Designing an antibody Fv against a Pleosporales EthD domain-containing protein

Target, whose residues carry no prefix: MGELSSLPCIRVQLCLKKKDEVTDDFFHNYWKGNHVNLALENKNFVDCVIRYNQFHTSPRFKQAAGDFKIPVLEYDRIAEVWVKDIESWQSVVTDPTFVKAIAKDEDNFIKAPIHIMLGYDNTVICEAFNES

Starting Fv, with heavy (H:) and light (L:) chains each numbered sequentially: VH: DVQLQESGPSLVKPSQTLSLTCSVTGDVRYAGSLSWIRKFPGNRLEYMGYVDADGDTNYNPSLKSRISITRDTSKNQYYLDLNSVTTEDTATYYCANLFYGYWGQGTLVTVSA VL: DIVLTQSPATLSVTPGNSVSLSCRASQSVDTDLHWYQQKSHESPRLLIKYEDILESGIPSRFRGRGRGTRFRLSINSVETEDFGMYFCQQRSPHSVTFGGGTKLEIK

Every structure and effect on binding described here is a computed prediction, not a measurement.

1. Would H:Tyr30Asp with L:Pro93Leu make the starting binder better? Probably not; it looks far worse, and no reliable complex is predicted. In the starting design, our first template, H:Tyr30 of CDR-H1 lies against Lys43, Val46 and Asp47 and hydrogen-bonds to Asp47, while L:Pro93 of CDR-L3 rests on the target's Tyr30. Aspartate removes the ring and could set one negative charge against another. That is a plausible cause, though the leucine may share the blame.

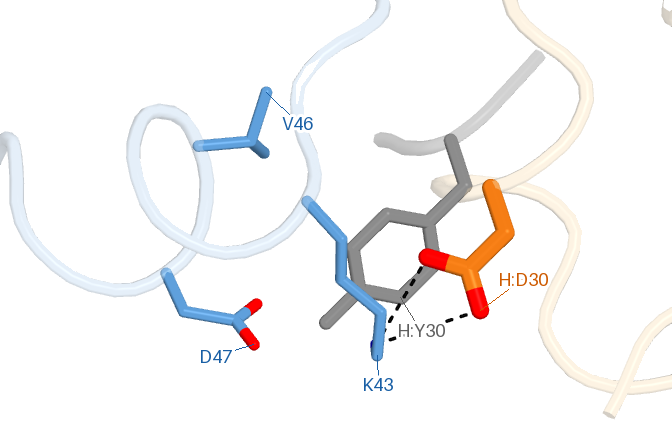
H:Tyr30Asp beside Lys43, Val46 and Asp47, with the old side chain gray, the new one orange and the target's residues blue. Throughout, dashed lines are the polar contacts of just the one model drawn; only those that persist from model to model count as bonds in the text.

2. Does H:Ala53Tyr reduce the binder's affinity for the target? No, predicted affinity increases. The alanine, in CDR-H2, only grazes Leu40. Tyrosine reaches far enough to pack on Val36 and Leu40 and hydrogen-bond to the backbone of Lys32, and neighboring H:Asp54 gains a salt bridge to that lysine. A ring with a polar tip seems well suited to a helix offering both nonpolar side chains and accessible backbone. This variant becomes the template.

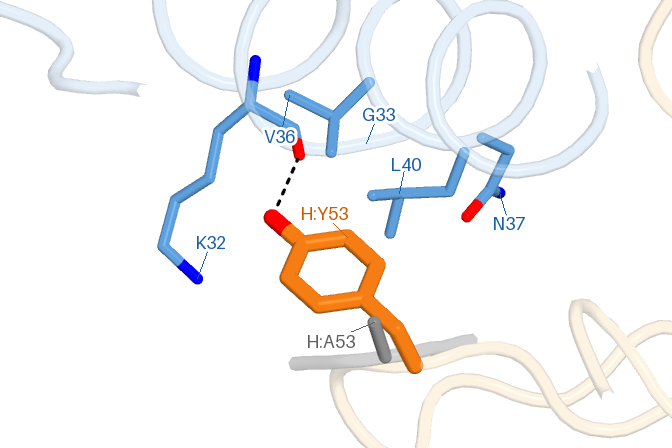
H:Ala53Tyr with the target's Lys32, Gly33, Val36, Asn37 and Leu40.

3. Can you tell me whether H:Asp54Ser with L:Pro93Arg improves affinity? No, computed affinity is about steady. Serine gives up the salt bridge to Lys32, and arginine finds no lasting partner where proline was just brushing the target's Tyr30 and Asn34. Unless the two effects cancel, that bridge contributes little, as is common for charge pairs exposed to water. We keep the template.

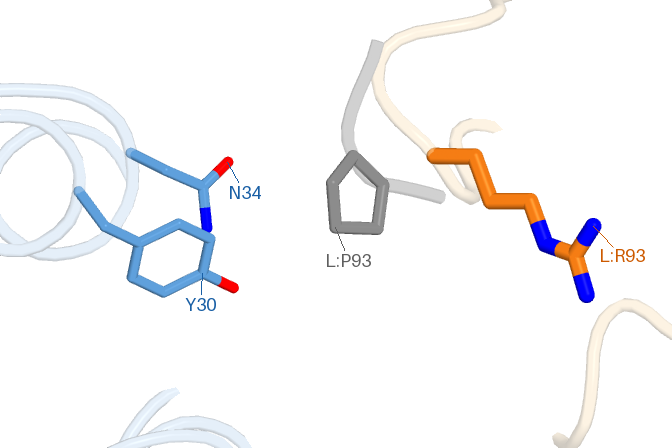
L:Pro93Arg near the target's Tyr30 and Asn34.

4. Does H:Tyr30Trp with H:Asp54Val strengthen or weaken the complex? It is predicted to weaken it greatly, leaving no dependable binding mode. The template's H:Tyr30 contacts with Lys43, Val46 and Asp47 are at stake, along with the H:Asp54 bridge to Lys32. Since that bridge just appeared dispensable, suspicion falls on tryptophan, which is bulkier than tyrosine and lacks its hydroxyl. Still, a branched valine might also disturb CDR-H2. Neither substitution is kept.

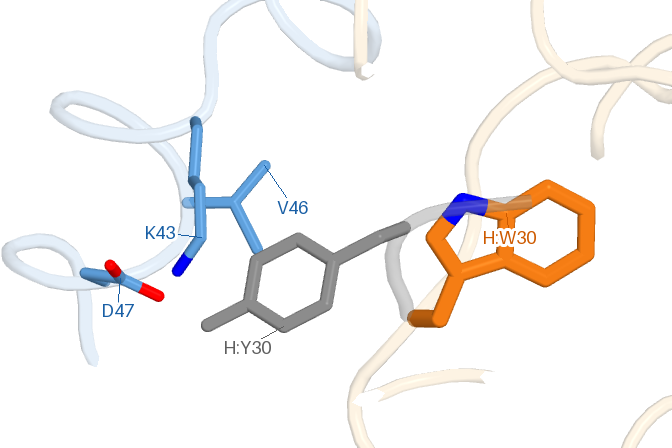
H:Tyr30Trp beside Lys43, Val46 and Asp47.

5. Does L:Lys49Pro with L:Pro93Lys leave binding intact? No, predicted binding is badly impaired, and the Fv has no convincing placement. Framework residue L:Lys49 makes only glancing contact with Thr97, as L:Pro93 does with the target's Tyr30 and Asn34, so lost contacts hardly explain this. Position L:93 has already tolerated a positive charge. Perhaps proline, with its constrained backbone, distorts the strand leading into CDR-L2. The template stands.

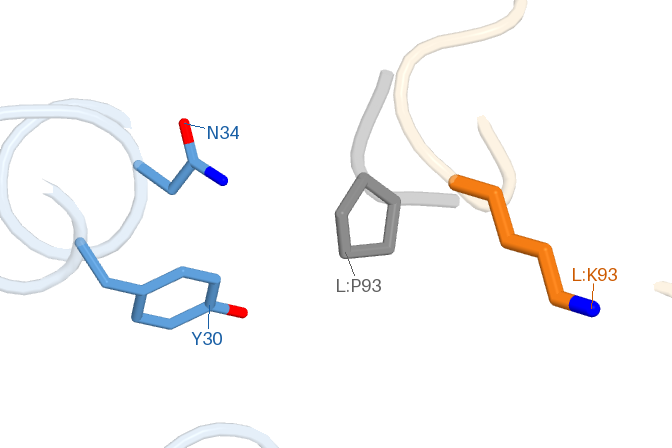
L:Pro93Lys near the target's Tyr30 and Asn34.

6. Would H:Phe99Leu with L:Thr31Asp make the binder better? Probably not; it looks essentially unchanged. In CDR-H3, leucine packs on Glu41 as phenylalanine did, and H:Asn97 joins it there. In CDR-L1, where threonine scarcely reached Lys100, aspartate lies against it and forms a salt bridge to Lys104. These added contacts bring no evident net gain, although they suggest H:99 can do without a ring. We leave both substitutions behind.

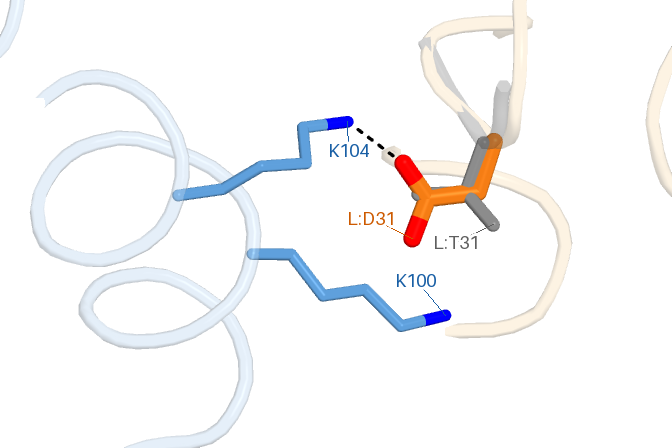
L:Thr31Asp with the target's Lys100 and Lys104.

7. Does H:Gly32His with H:Ser33Leu reduce affinity? No, modelled affinity rises. In CDR-H1, glycine was barely in reach of Glu41, while serine hydrogen-bonded to it through both backbone and side chain. Now histidine packs on Leu40, and leucine on Asn37 and Glu41. Covering more of this helix apparently outweighs the lost hydrogen bonds, though we cannot divide the credit between the two substitutions. Both enter the template.

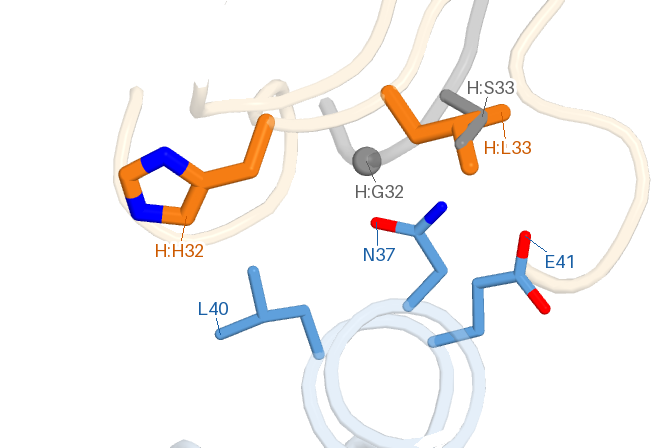
H:Ser33Leu and H:Gly32His with Asn37, Leu40 and Glu41.

8. Could you say whether H:Tyr100Thr with L:Thr31Glu improves affinity? No, affinity is expected to drop. H:Tyr100 of CDR-H3 spans Leu40, Glu41, Asn42 and Lys43 and hydrogen-bonds to the Leu40 backbone. The shorter threonine retains only the packing on Glu41 and Lys43, and both H:Arg29 and H:Tyr30 lose contacts with Asp47. Glutamate turns a faint touch on Lys100 into packing and a salt bridge, and L:Ile53 also meets that lysine, but these gains seem too small to repay the heavy chain's losses. The template is unchanged.

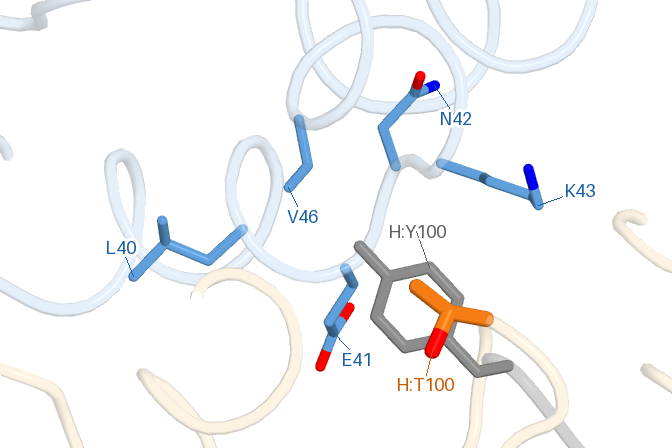
H:Tyr100Thr with Leu40, Glu41, Asn42, Lys43 and Val46.

9. Does H:Phe99Tyr with L:Tyr50Val strengthen or weaken the complex? It weakens it severely in the prediction, which yields no trustworthy arrangement. In the template, L:Tyr50 of CDR-L2 covers Thr97, Lys100 and Ala101, and its backbone hydrogen-bonds to Lys100. Valine is probably too short to cover that surface. Alternatively, the hydroxyl added at H:99 may fit poorly where phenylalanine packs on Glu41. We take neither forward.

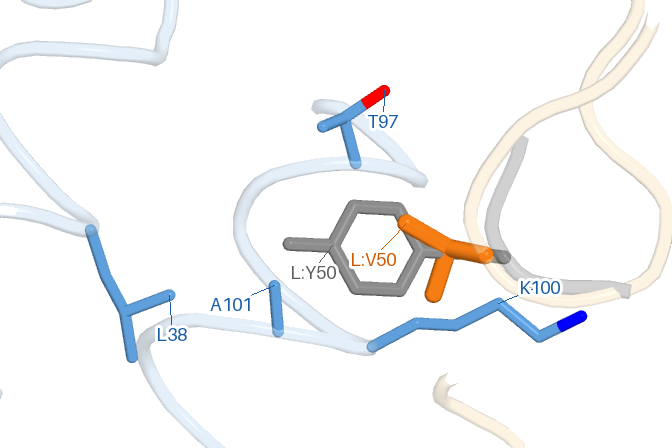
L:Tyr50Val with Leu38, Thr97, Lys100 and Ala101.

10. Does H:Tyr30His with L:Asp52Met leave binding intact? No, predicted binding suffers. Histidine keeps the hydrogen bond to Asp47 and the packing on Lys43, but no longer packs on Val46 or Asp47, and H:Asp27 ends up near the like charge of Asp47. In CDR-L2, methionine abandons the salt bridge to Lys100, which also loses its bonds to L:Tyr50 and L:Glu51. New packing by L:Ile53 on Lys100 and L:Arg91 on Glu41 does not appear to compensate. With both sites eroded, either substitution could be responsible, and the template stays.

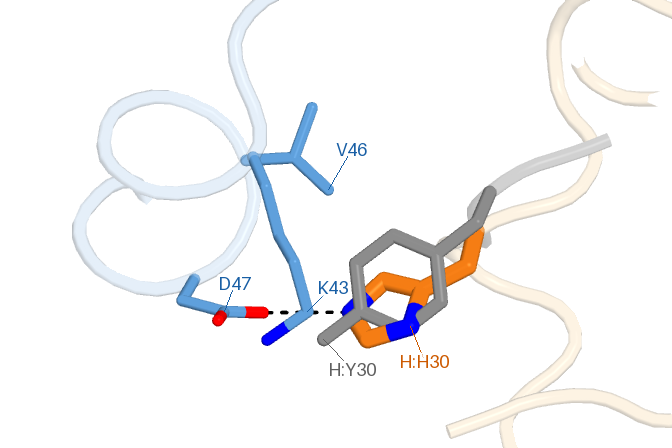
H:Tyr30His beside Lys43, Val46 and Asp47.

11. Would H:Phe99Met with L:Pro93Phe make the binder better? Probably, yes. Methionine preserves the packing on Glu41. At L:93, proline's slight contact with the target's Tyr30 and Asn34 gives way to a phenyl ring packed against its Tyr30 and Asn108. The extra reach of that ring is a tempting explanation, but flexible methionine may also fit better, and neither is tested alone. This pair joins the template.

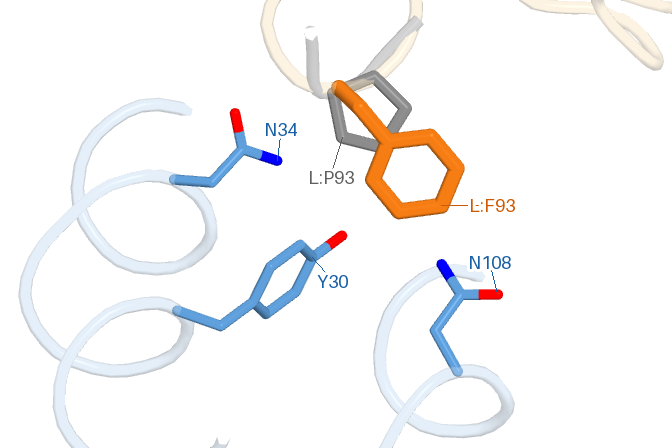
L:Pro93Phe with the target's Tyr30, Asn34 and Asn108.

12. Does H:Tyr100Lys with L:Asp32Tyr reduce affinity? Yes, predicted affinity falls sharply. Lysine keeps the hydrogen bond to the Leu40 backbone and the packing on Glu41, but loses Lys43, and H:Tyr30 stops packing on Asp47. In CDR-L1, where aspartate has no steady partner, tyrosine packs on Ala101 and hydrogen-bonds to the backbones of Ala101 and Asp105. New contacts also join H:Asp56 to Lys32, L:Arg91 to Asn34 and L:Phe93 to Phe26. So many gains leave the size of the drop poorly explained. Yet both variants lacking H:Tyr100 loosen the hold on Asp47, hinting that its ring steadies that region. The template is retained.

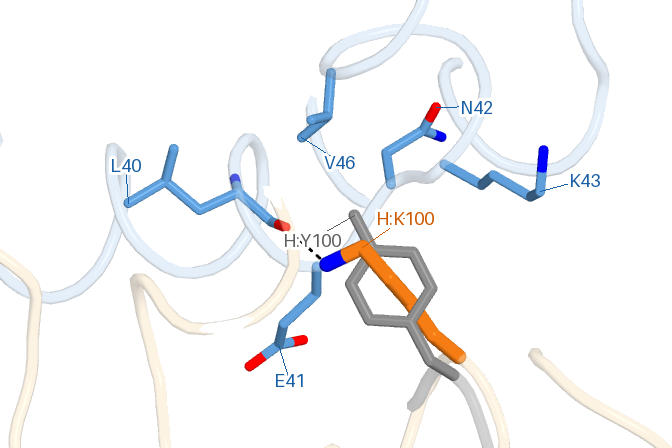
H:Tyr100Lys with Leu40, Glu41, Asn42, Lys43 and Val46.

13. Would you tell me whether H:Arg29Ser with L:Glu51Lys improves affinity? No, it is predicted to drop steeply, with no credible complex emerging. In the template, H:Arg29 of CDR-H1 forms a salt bridge to Asp47, packs on Val46 and hydrogen-bonds to its backbone, while L:Glu51 of CDR-L2 pairs with Lys100. Serine has neither arginine's reach nor its charge, and lysine would face another lysine. Either change could be damaging, and neither is adopted.

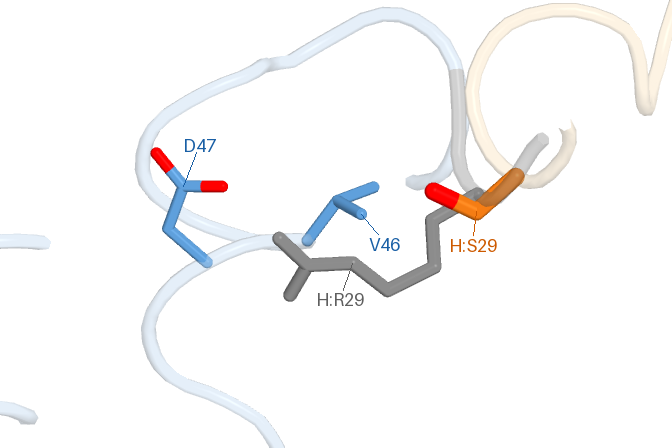
H:Arg29Ser, laid onto the template's pose, with Val46 and Asp47.

14. Does H:His32Lys with H:Asp54Leu strengthen or weaken the complex? It strengthens the modelled complex. H:Lys32 packs on Leu40 as histidine did, and H:Leu54 trades the salt bridge with the target's Lys32 for packing against it. A lysine's long hydrocarbon stem can make a good partner for leucine. H:Leu33 also extends its packing to Leu40, and L:His94 gains a hydrogen bond to Asn34, while L:Tyr50 slips off Thr97. The benefit may come from a closer fit along the helix, though it cannot be assigned to one substitution. Both are kept.

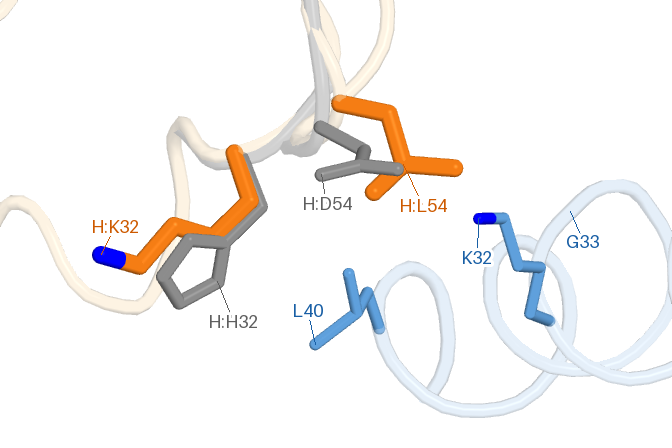
H:Asp54Leu and H:His32Lys with the target's Lys32, Gly33 and Leu40.

This last variant is the best overall, with a confidently modelled interface and far better predicted binding than the start. It carries H:Gly32Lys, H:Ser33Leu, H:Ala53Tyr, H:Asp54Leu, H:Phe99Met and L:Pro93Phe.

Final Fv: VH: DVQLQESGPSLVKPSQTLSLTCSVTGDVRYAKLLSWIRKFPGNRLEYMGYVDYLGDTNYNPSLKSRISITRDTSKNQYYLDLNSVTTEDTATYYCANLMYGYWGQGTLVTVSA VL: DIVLTQSPATLSVTPGNSVSLSCRASQSVDTDLHWYQQKSHESPRLLIKYEDILESGIPSRFRGRGRGTRFRLSINSVETEDFGMYFCQQRSFHSVTFGGGTKLEIK

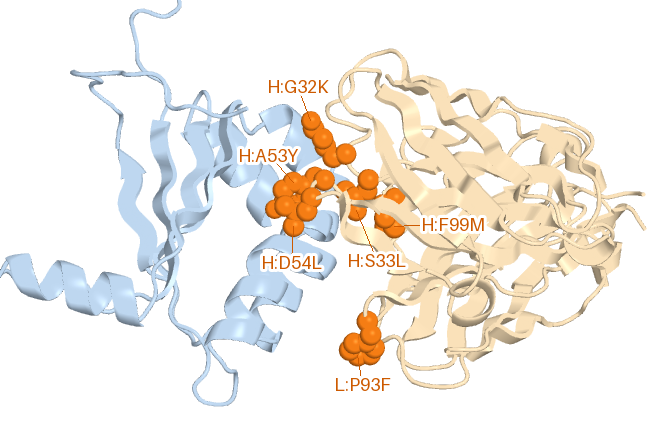
The whole final complex, with the target pale blue, the binder pale orange and side chains that differ from the start as orange spheres.

So what does this target want? Along the helix from Lys32 to Glu41, the predictions favor side chains large enough to pack: tyrosine at H:53, the only substitution tested alone, together with leucines at H:33 and H:54, lysine or histidine at H:32, and a nonpolar residue such as methionine at H:99. Phenylalanine at L:93 accompanies a gain, but its contacts do not persist in the final model.

From Leu40 to Asp47, the predictions favor keeping H:Arg29, H:Tyr30 and H:Tyr100, which combine packing with polar bonds. Around Lys100, they favor the ring of L:Tyr50 and the negative charges of L:Glu51 and L:Asp52. Every variant altering one of these six fares worse, though always with a second substitution present.

The predictions argue against replacing those tyrosines, pointing a positive charge at Lys100, or putting proline in the framework at L:49. Nor do they reward extra salt bridges as such: those from L:31 come with no net gain, while the variants that advance all place larger or more nonpolar side chains against the target.